The starting design is a 125-residue nanobody set against DNA-directed RNA polymerase subunit H from Candidatus Micrarchaeota.

Target sequence: MTPADFHTSHFLVPKHEILAKSKHEEILTSLGVDAQKLPKIKLQDPQVKFLGAKDGDIVKITRKDPTKENIYYRLVVK

Starting nanobody: QVQLVESGGGSVQAGGSLRLSCAASGRTFSIAVYAWFRQAPGKERENVAVIRWEDGTTYYAESVKGRFTISRDNAKNTVYLQMNSLKPEDTAVYYCAAIGKTSDGSYAYGGYVYWGQGTQVTVSS

Every structure here is a model, and each verdict on binding is a prediction drawn from the modelled interface, not a measurement. Numbering runs sequentially along each chain, without an antibody scheme.

The nanobody's CDR3 loop lies along the target's strand from Lys15 to Ile18. Binder Tyr107 pairs backbones with target Ile18, while binder Tyr109 rests against the target's helical residues Phe6, Phe50 and Leu51. In CDR2, Arg52 and Asp55 form salt bridges with target Asp57 and Lys54, respectively. Framework residues meet target Pro3, Phe6 and Phe50. Each candidate is built on and compared with the working design, the best so far.

## Position 112

What does Tyr112Leu do in CDR3? It comes out ahead in the prediction and becomes the working design. Tyrosine hydrogen-bonded to the backbone of target Phe50, whereas leucine has no lasting contact. Binder Tyr109 now makes that bond, and binder Asp55 settles against target Lys54. The benefit may lie in how these other residues rearrange.

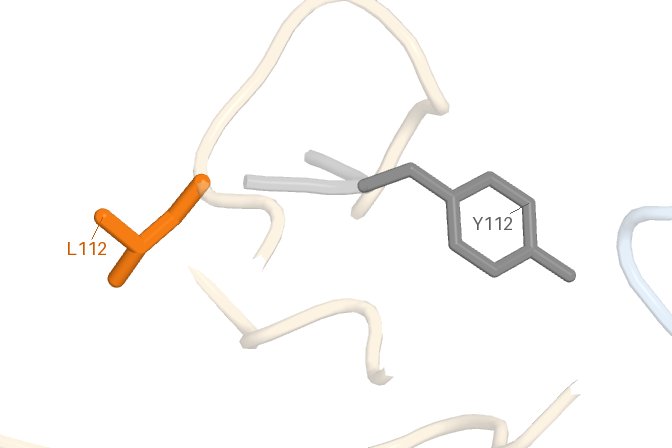
Tyr112Leu, with the old binder laid onto the new pose: the old side chain is gray and the new one orange, while target residues, blue elsewhere, are too distant to be drawn. In every panel, a dashed line is a polar contact in that particular model; the discussion ignores those that don't recur across predictions.

## Position 108

How does Ala108Ser, also in CDR3, fare? The modelled interaction gets stronger, and the mutation is kept. Both side chains touch target Glu17, and framework Phe37 loses contact with target Phe6. A small hydroxyl may suit the charged surroundings, but the contacts do not explain the gain.

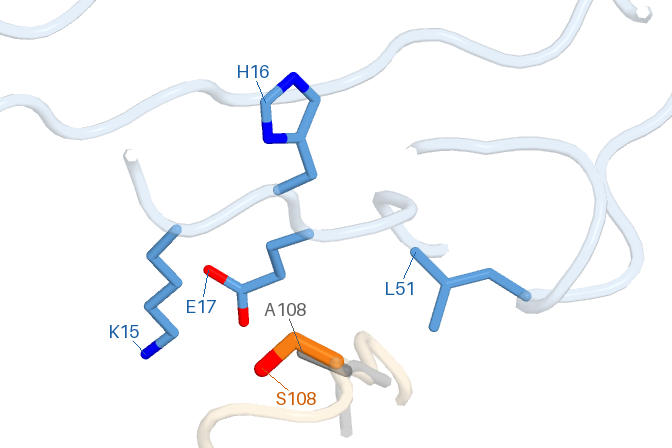
Ala108Ser beside target Lys15, His16, Glu17 and Leu51.

## Positions 57, 108 and 113

What happens with Thr57Val/Ser108Val/Val113Asp? The candidate falls far behind in the prediction, with no reliable placement, and is dropped. Thr57 in CDR2 had touched target Lys54 and Ser108 had touched target Glu17, while Val113 in CDR3 had no regular partner. Removing two hydroxyls beside charged residues could be costly, as could the added charge, but the effects cannot be separated.

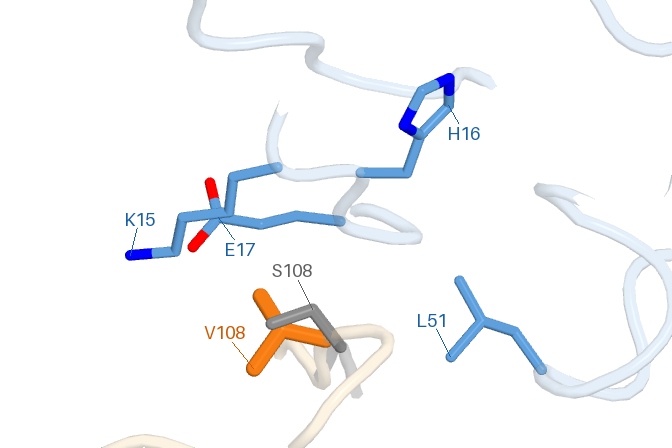
Ser108Val with target Lys15, His16, Glu17 and Leu51.

## Position 109

Can Tyr109Met serve in CDR3? The modelled interaction gets weaker, so tyrosine stays. Methionine keeps contact with target Leu51 and reaches Phe6, but gives up both the packing against Phe50 and the hydrogen bond to its backbone. Binder Tyr59 also leaves target Ala53. This site may want a polar group as well as hydrophobic bulk.

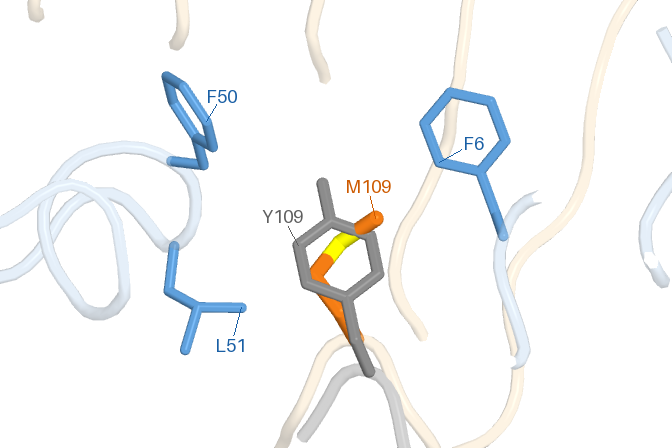
Tyr109Met among target Phe6, Phe50 and Leu51.

## Position 106

What comes of Ser106Trp in CDR3? It lands far behind in the prediction and is set aside. Serine lay against target Glu17 and Leu19 and hydrogen-bonded to the backbone of Ala20. Tryptophan loses that bond and spreads across a wider surface, including target Ile58, Val59, Lys60 and Tyr73. The nanobody shifts, and although its Gly105 now bonds to Ala20, its Tyr107 loses a hydrogen bond to target Leu51. The large ring appears to fit only by disturbing the rest of the interface.

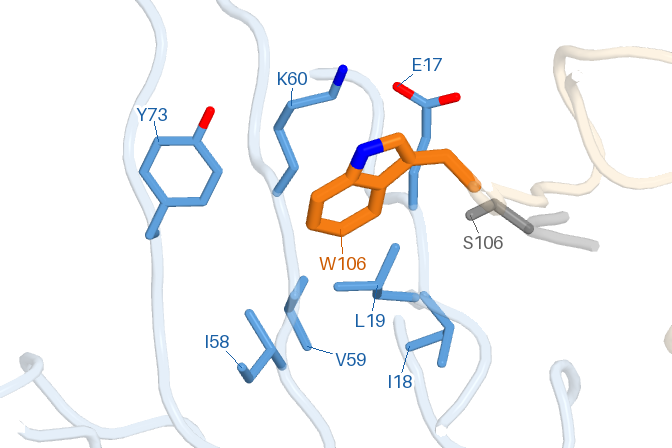
Ser106Trp with target Glu17, Ile18, Leu19, Ile58, Val59, Lys60 and Tyr73.

## Position 109 again

How does Tyr109Asn compare? The modelled interaction strengthens, and asparagine is carried forward. Tyrosine's contacts with target Phe50 and Leu51 give way to contact with His16, whose backbone hydrogen-bonds to both the backbone and the side chain of Asn109. An amide can donate and accept hydrogen bonds, so it plausibly fastens CDR3 to the strand in a way methionine's side chain cannot.

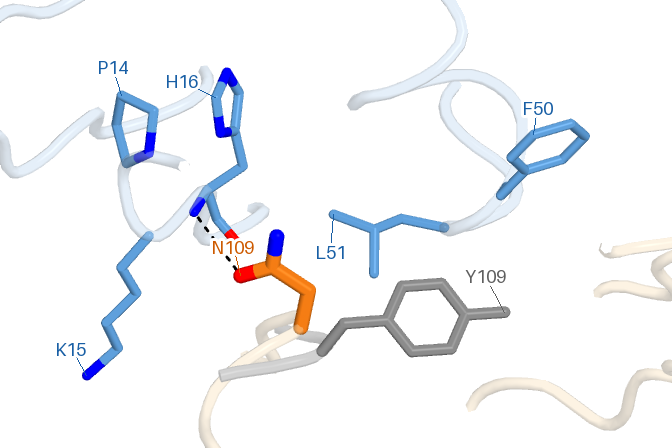
Tyr109Asn near target Pro14, Lys15, His16, Phe50 and Leu51.

## Positions 52, 106 and 107

What is the effect of Arg52Ser/Ser106Asn/Tyr107Lys? The prediction puts it far behind, without a trustworthy pose, and the working design stands. Arg52 in CDR2 had supplied the salt bridge to target Asp57 and a hydrogen bond to the Gly52 backbone. In CDR3, Ser106 had bonded to target Ala20, and Tyr107 had nestled against Ile18 and Leu51. Three likely anchors change together, so none can be singled out.

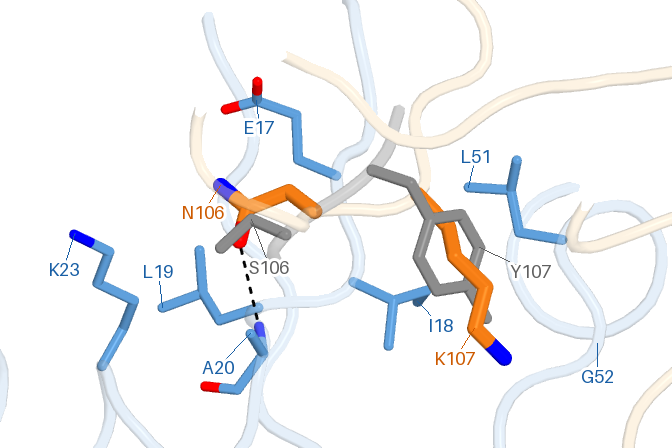
Tyr107Lys and Ser106Asn with target Glu17 through Ala20, Lys23, Leu51 and Gly52.

## Positions 50, 110 and 113

Where does Val50Gly/Gly110Asn/Val113Ala land? It comes out ahead in the prediction, and all three mutations are kept. In CDR2, Gly50 gives up valine's contact with target Phe50, while binder Tyr59 gains packing there and moves its hydrogen bond from the backbone of target Ala53 to that of Phe50. Removing the valine may make room for this.

In CDR3, Asn110 rests against target Lys15, which glycine only grazed, and Ala113 meets Phe6, where valine had no steady partner. Binder Asn109 adds a bond to the backbone of target Pro14, though binder Asp104 loses a salt bridge to target Lys23. The credit belongs to the set.

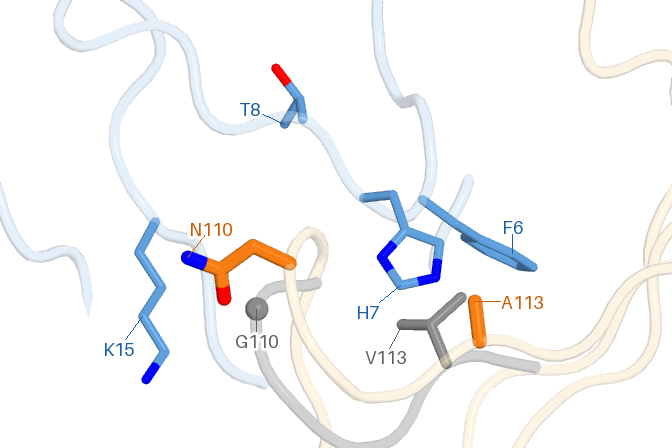
Gly110Asn and Val113Ala beside target Phe6, His7, Thr8 and Lys15.

## Positions 57, 107 and 109

What does Thr57Tyr/Tyr107Thr/Asn109Asp bring? The modelled interaction gets much weaker, and the candidate is discarded. Tyr57 leans on target Lys54, which threonine now only brushed. Thr107 keeps the backbone pairing with target Ile18 but loses the packing there and the hydrogen bond to Leu51. Asp109 holds on to target His16 but loses bonds to His7 and Pro14, perhaps in part because a carboxylate cannot donate hydrogen bonds. Several binder contacts with target Phe6 also vanish, and any of these losses could contribute.

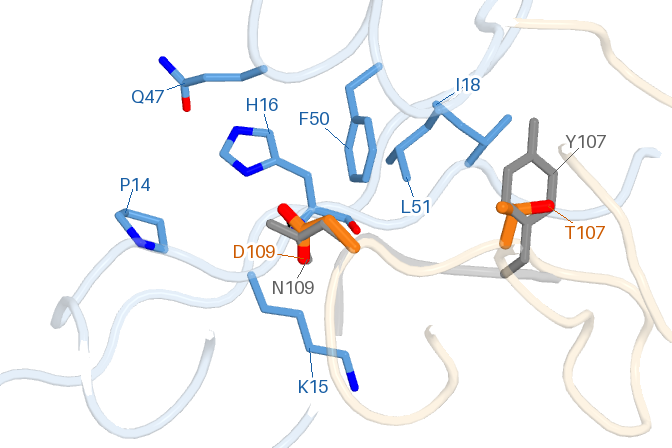
Asn109Asp and Tyr107Thr with target Pro14, Lys15, His16, Ile18, Phe50 and Leu51.

## Position 105

How does Gly105Lys do in CDR3? It finishes far behind in the prediction, with no dependable pose, so glycine remains. Glycine only skimmed target Ala20, so lost contacts explain little. The loop may need glycine's backbone freedom, or a long positive side chain may sit poorly near target Lys23.

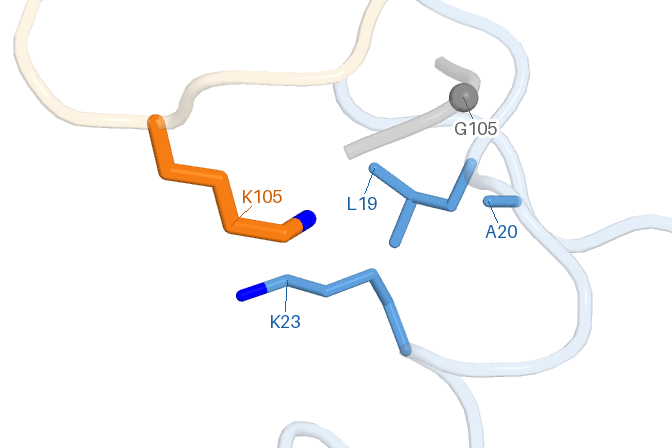
Gly105Lys laid onto the earlier design's pose, with target Leu19, Ala20 and Lys23.

## Position 54

What does Glu54Thr change in CDR2? The predicted interaction is about the same, and the mutation is not adopted. Glutamate was only at the fringe of target Lys54, and threonine has no lasting contact. Other binder contacts reshuffle around target Phe6 and Phe50. This position seems to contribute little, despite the opposite charge nearby.

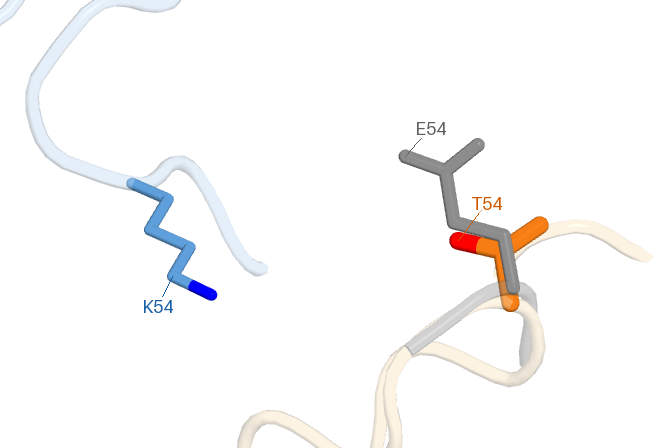
Glu54Thr in the binder, with target Lys54.

## Positions 107, 109 and 112

What follows from Tyr107Asn/Asn109Arg/Leu112Ile in CDR3? The candidate trails far behind in the prediction, cannot be placed with confidence and is dropped. Leu112 had no regular partner, but Tyr107 and Asn109 both held the target's strand and touched its Leu51. Losing the ring could matter, as could putting a bulky positive arginine beside target Lys15.

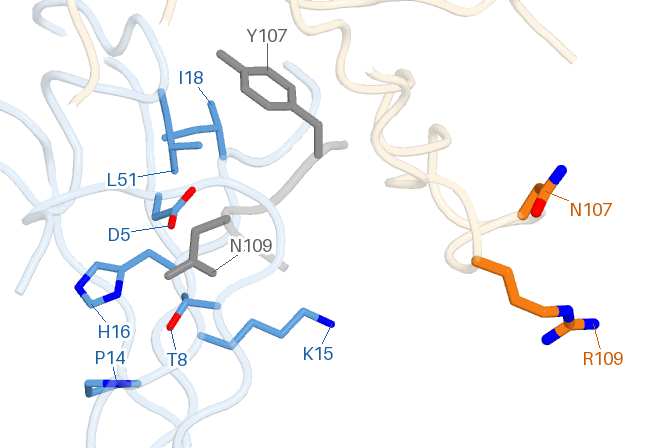
Asn109Arg and Tyr107Asn laid onto the earlier design's pose, with target residues including Pro14, Lys15, His16, Ile18 and Leu51.

## Position 104

Does Asp104Ser in CDR3 make a difference? The prediction is essentially level, and aspartate stays. It had touched target Lys23 while lying near the like charge of Glu17. Serine only grazes Ala20, Ser22 and Lys23, and framework Glu62 gains a salt bridge with target Lys49. Relieving the repulsion may roughly offset the lost contact.

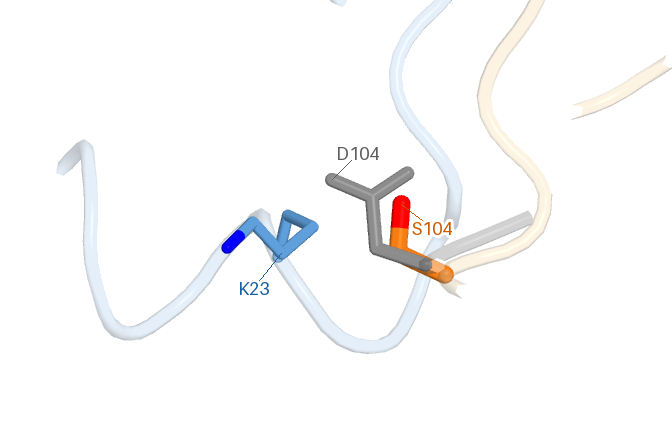
Asp104Ser with target Lys23.

## Positions 109 and 113

How does Asn109Tyr/Ala113Asn turn out in CDR3? The modelled interaction gets stronger, and the pair enters the working design. The restored tyrosine trades asparagine's hydrogen bonds with target His7, Pro14 and His16 for packing against Phe6, Phe50 and Leu51 and a bond to the Phe50 backbone. Asn113 loses alanine's contact with target Phe6, and binder Ala35, Ala97 and Ile99 also leave it. Framework Glu62 forms a salt bridge with target Lys49.

Asparagine outdid tyrosine earlier, so the preference at 109 may depend on the surrounding mutations. Alternatively, Asn113 may supply the gain.

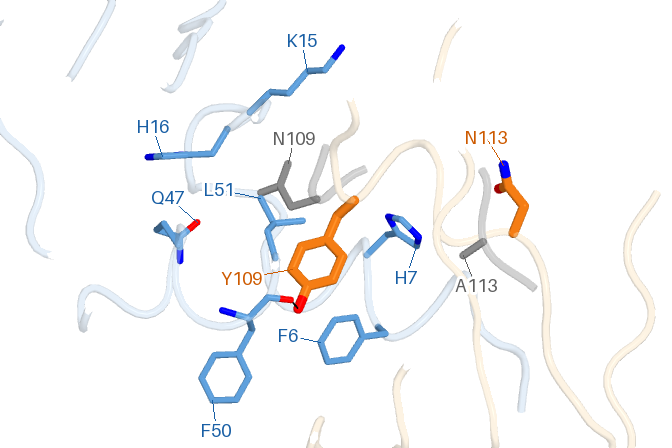
Asn109Tyr and Ala113Asn with target residues including Phe6, His16, Phe50 and Leu51.

## Positions 59, 107 and 108

What about Tyr59Lys/Tyr107Arg/Ser108Asn? It comes out far behind in the prediction, with an unreliable pose, and is not kept. Tyr59 in CDR2 had covered target Lys49, Phe50 and Gly52. In CDR3, Tyr107 had lain against target Ile18 and Leu51, and Ser108 against Lys15 and Glu17. Replacing two rings with positive chains probably suits this partly hydrophobic, lysine-flanked surface poorly, though no mutation is isolated.

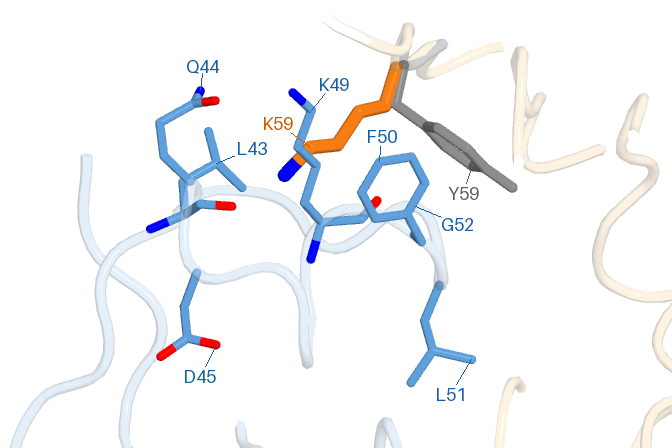
Tyr59Lys laid onto the earlier design's pose, with target residues including Lys49, Phe50, Leu51 and Gly52.

## Positions 33, 108 and 109

What results from Val33Thr/Ser108His/Tyr109Leu? The modelled interaction weakens sharply, leaving the working design unchanged. Thr33 in CDR1 just brushes target Leu51, as valine did, and His108 keeps serine's contacts with Lys15 and Glu17. Leu109 touches target Phe6 and Leu51 but, like methionine, loses Phe50 and its hydrogen bond. Binder Asp104 also approaches the like charge of target Glu17. Leucine is a plausible culprit, though histidine's bulk may contribute.

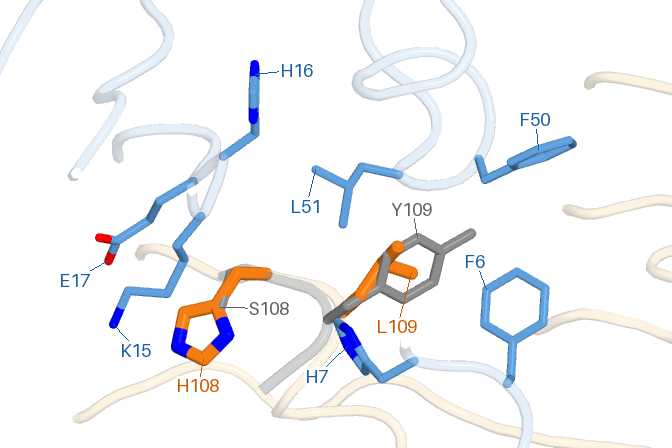
Tyr109Leu and Ser108His with target residues including Phe6, Lys15, Glu17, Phe50 and Leu51.

## Positions 55, 104 and 110

How does Asp55Pro/Asp104Asn/Asn110Gly perform? The prediction places it far behind, with no credible pose, and it is set aside. Asp55 in CDR2 had formed the salt bridge to target Lys54, while Asp104 and Asn110 in CDR3 had touched Lys23 and Lys15. Serine was tolerated at 104, and earlier designs had glycine at 110. Suspicion therefore falls on proline, which removes a charge and constrains the backbone, but it is not tested alone.

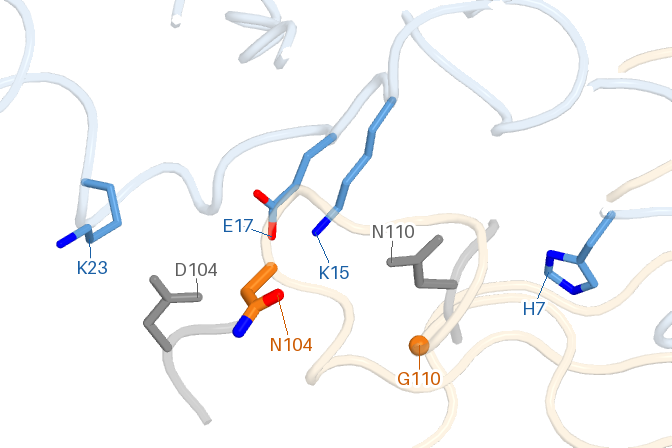
Asp104Asn and Asn110Gly laid onto the earlier design's pose, with target His7, Lys15, Glu17 and Lys23.

## Position 107

What does Tyr107Gln do on its own? It falls far behind in the prediction, without a convincing placement, so tyrosine is retained. The ring had rested against target Ile18 and Leu51, with hydrogen bonds tying the residue to both backbones. Glutamine can form hydrogen bonds but lacks a broad hydrophobic face. Every candidate that replaces Tyr107 fares much worse in the models, and this single mutation suggests that losing tyrosine is enough.

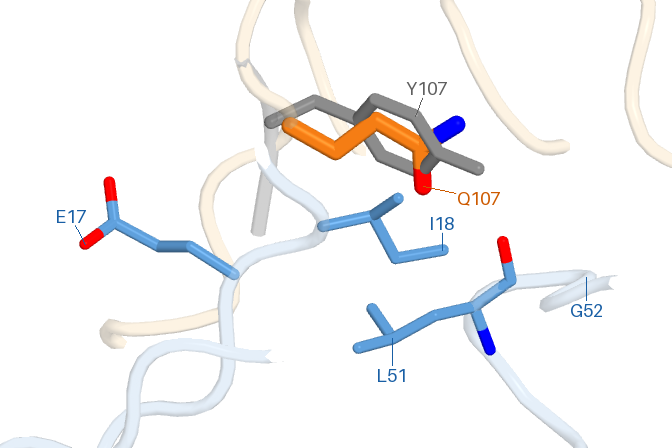
Tyr107Gln with target Glu17, Ile18, Leu51 and Gly52.

## What this target wants

The best design comes from the Asn109Tyr/Ala113Asn candidate. Relative to the start it carries Val50Gly/Ala108Ser/Gly110Asn/Tyr112Leu/Val113Asn. It comes out far ahead of the start in the prediction, and its interface is modelled with confidence.

Final nanobody: QVQLVESGGGSVQAGGSLRLSCAASGRTFSIAVYAWFRQAPGKERENVAGIRWEDGTTYYAESVKGRFTISRDNAKNTVYLQMNSLKPEDTAVYYCAAIGKTSDGSYSYNGLNYWGQGTQVTVSS

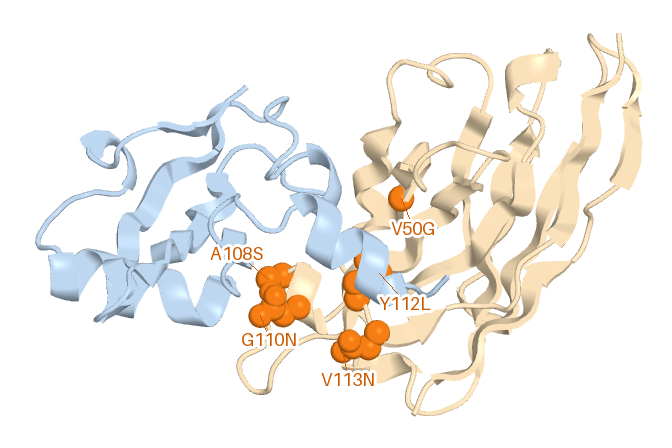
The whole final complex, with the target pale blue, the binder pale orange and the side chains that differ from the start shown as orange spheres.

The predictions favor a CDR3 that pairs with the target's strand, with Tyr107 against target Ile18 and Leu51. Around that anchor they favor small residues: glycine at 105 and serine at 106 and 108. Position 109 does best with a side chain that hydrogen-bonds to the target's backbone, either tyrosine reaching Phe50 or asparagine reaching His16, depending on context.

Beyond CDR3, the favored design lays Tyr59 over target Phe50 and makes three salt bridges: binder Arg52 to target Asp57, Asp55 to Lys54, and Glu62 to Lys49. Support for these is less direct, since none is tested alone. Binder positions 54 and 104 each tolerate the small polar replacement tried.

The predictions argue against replacing Tyr107, placing lysine at 105 or tryptophan at 106, or using a purely hydrophobic side chain at 109. They favor a well-seated loop with its backbone hydrogen bonds intact over a larger side chain that simply touches more of the target.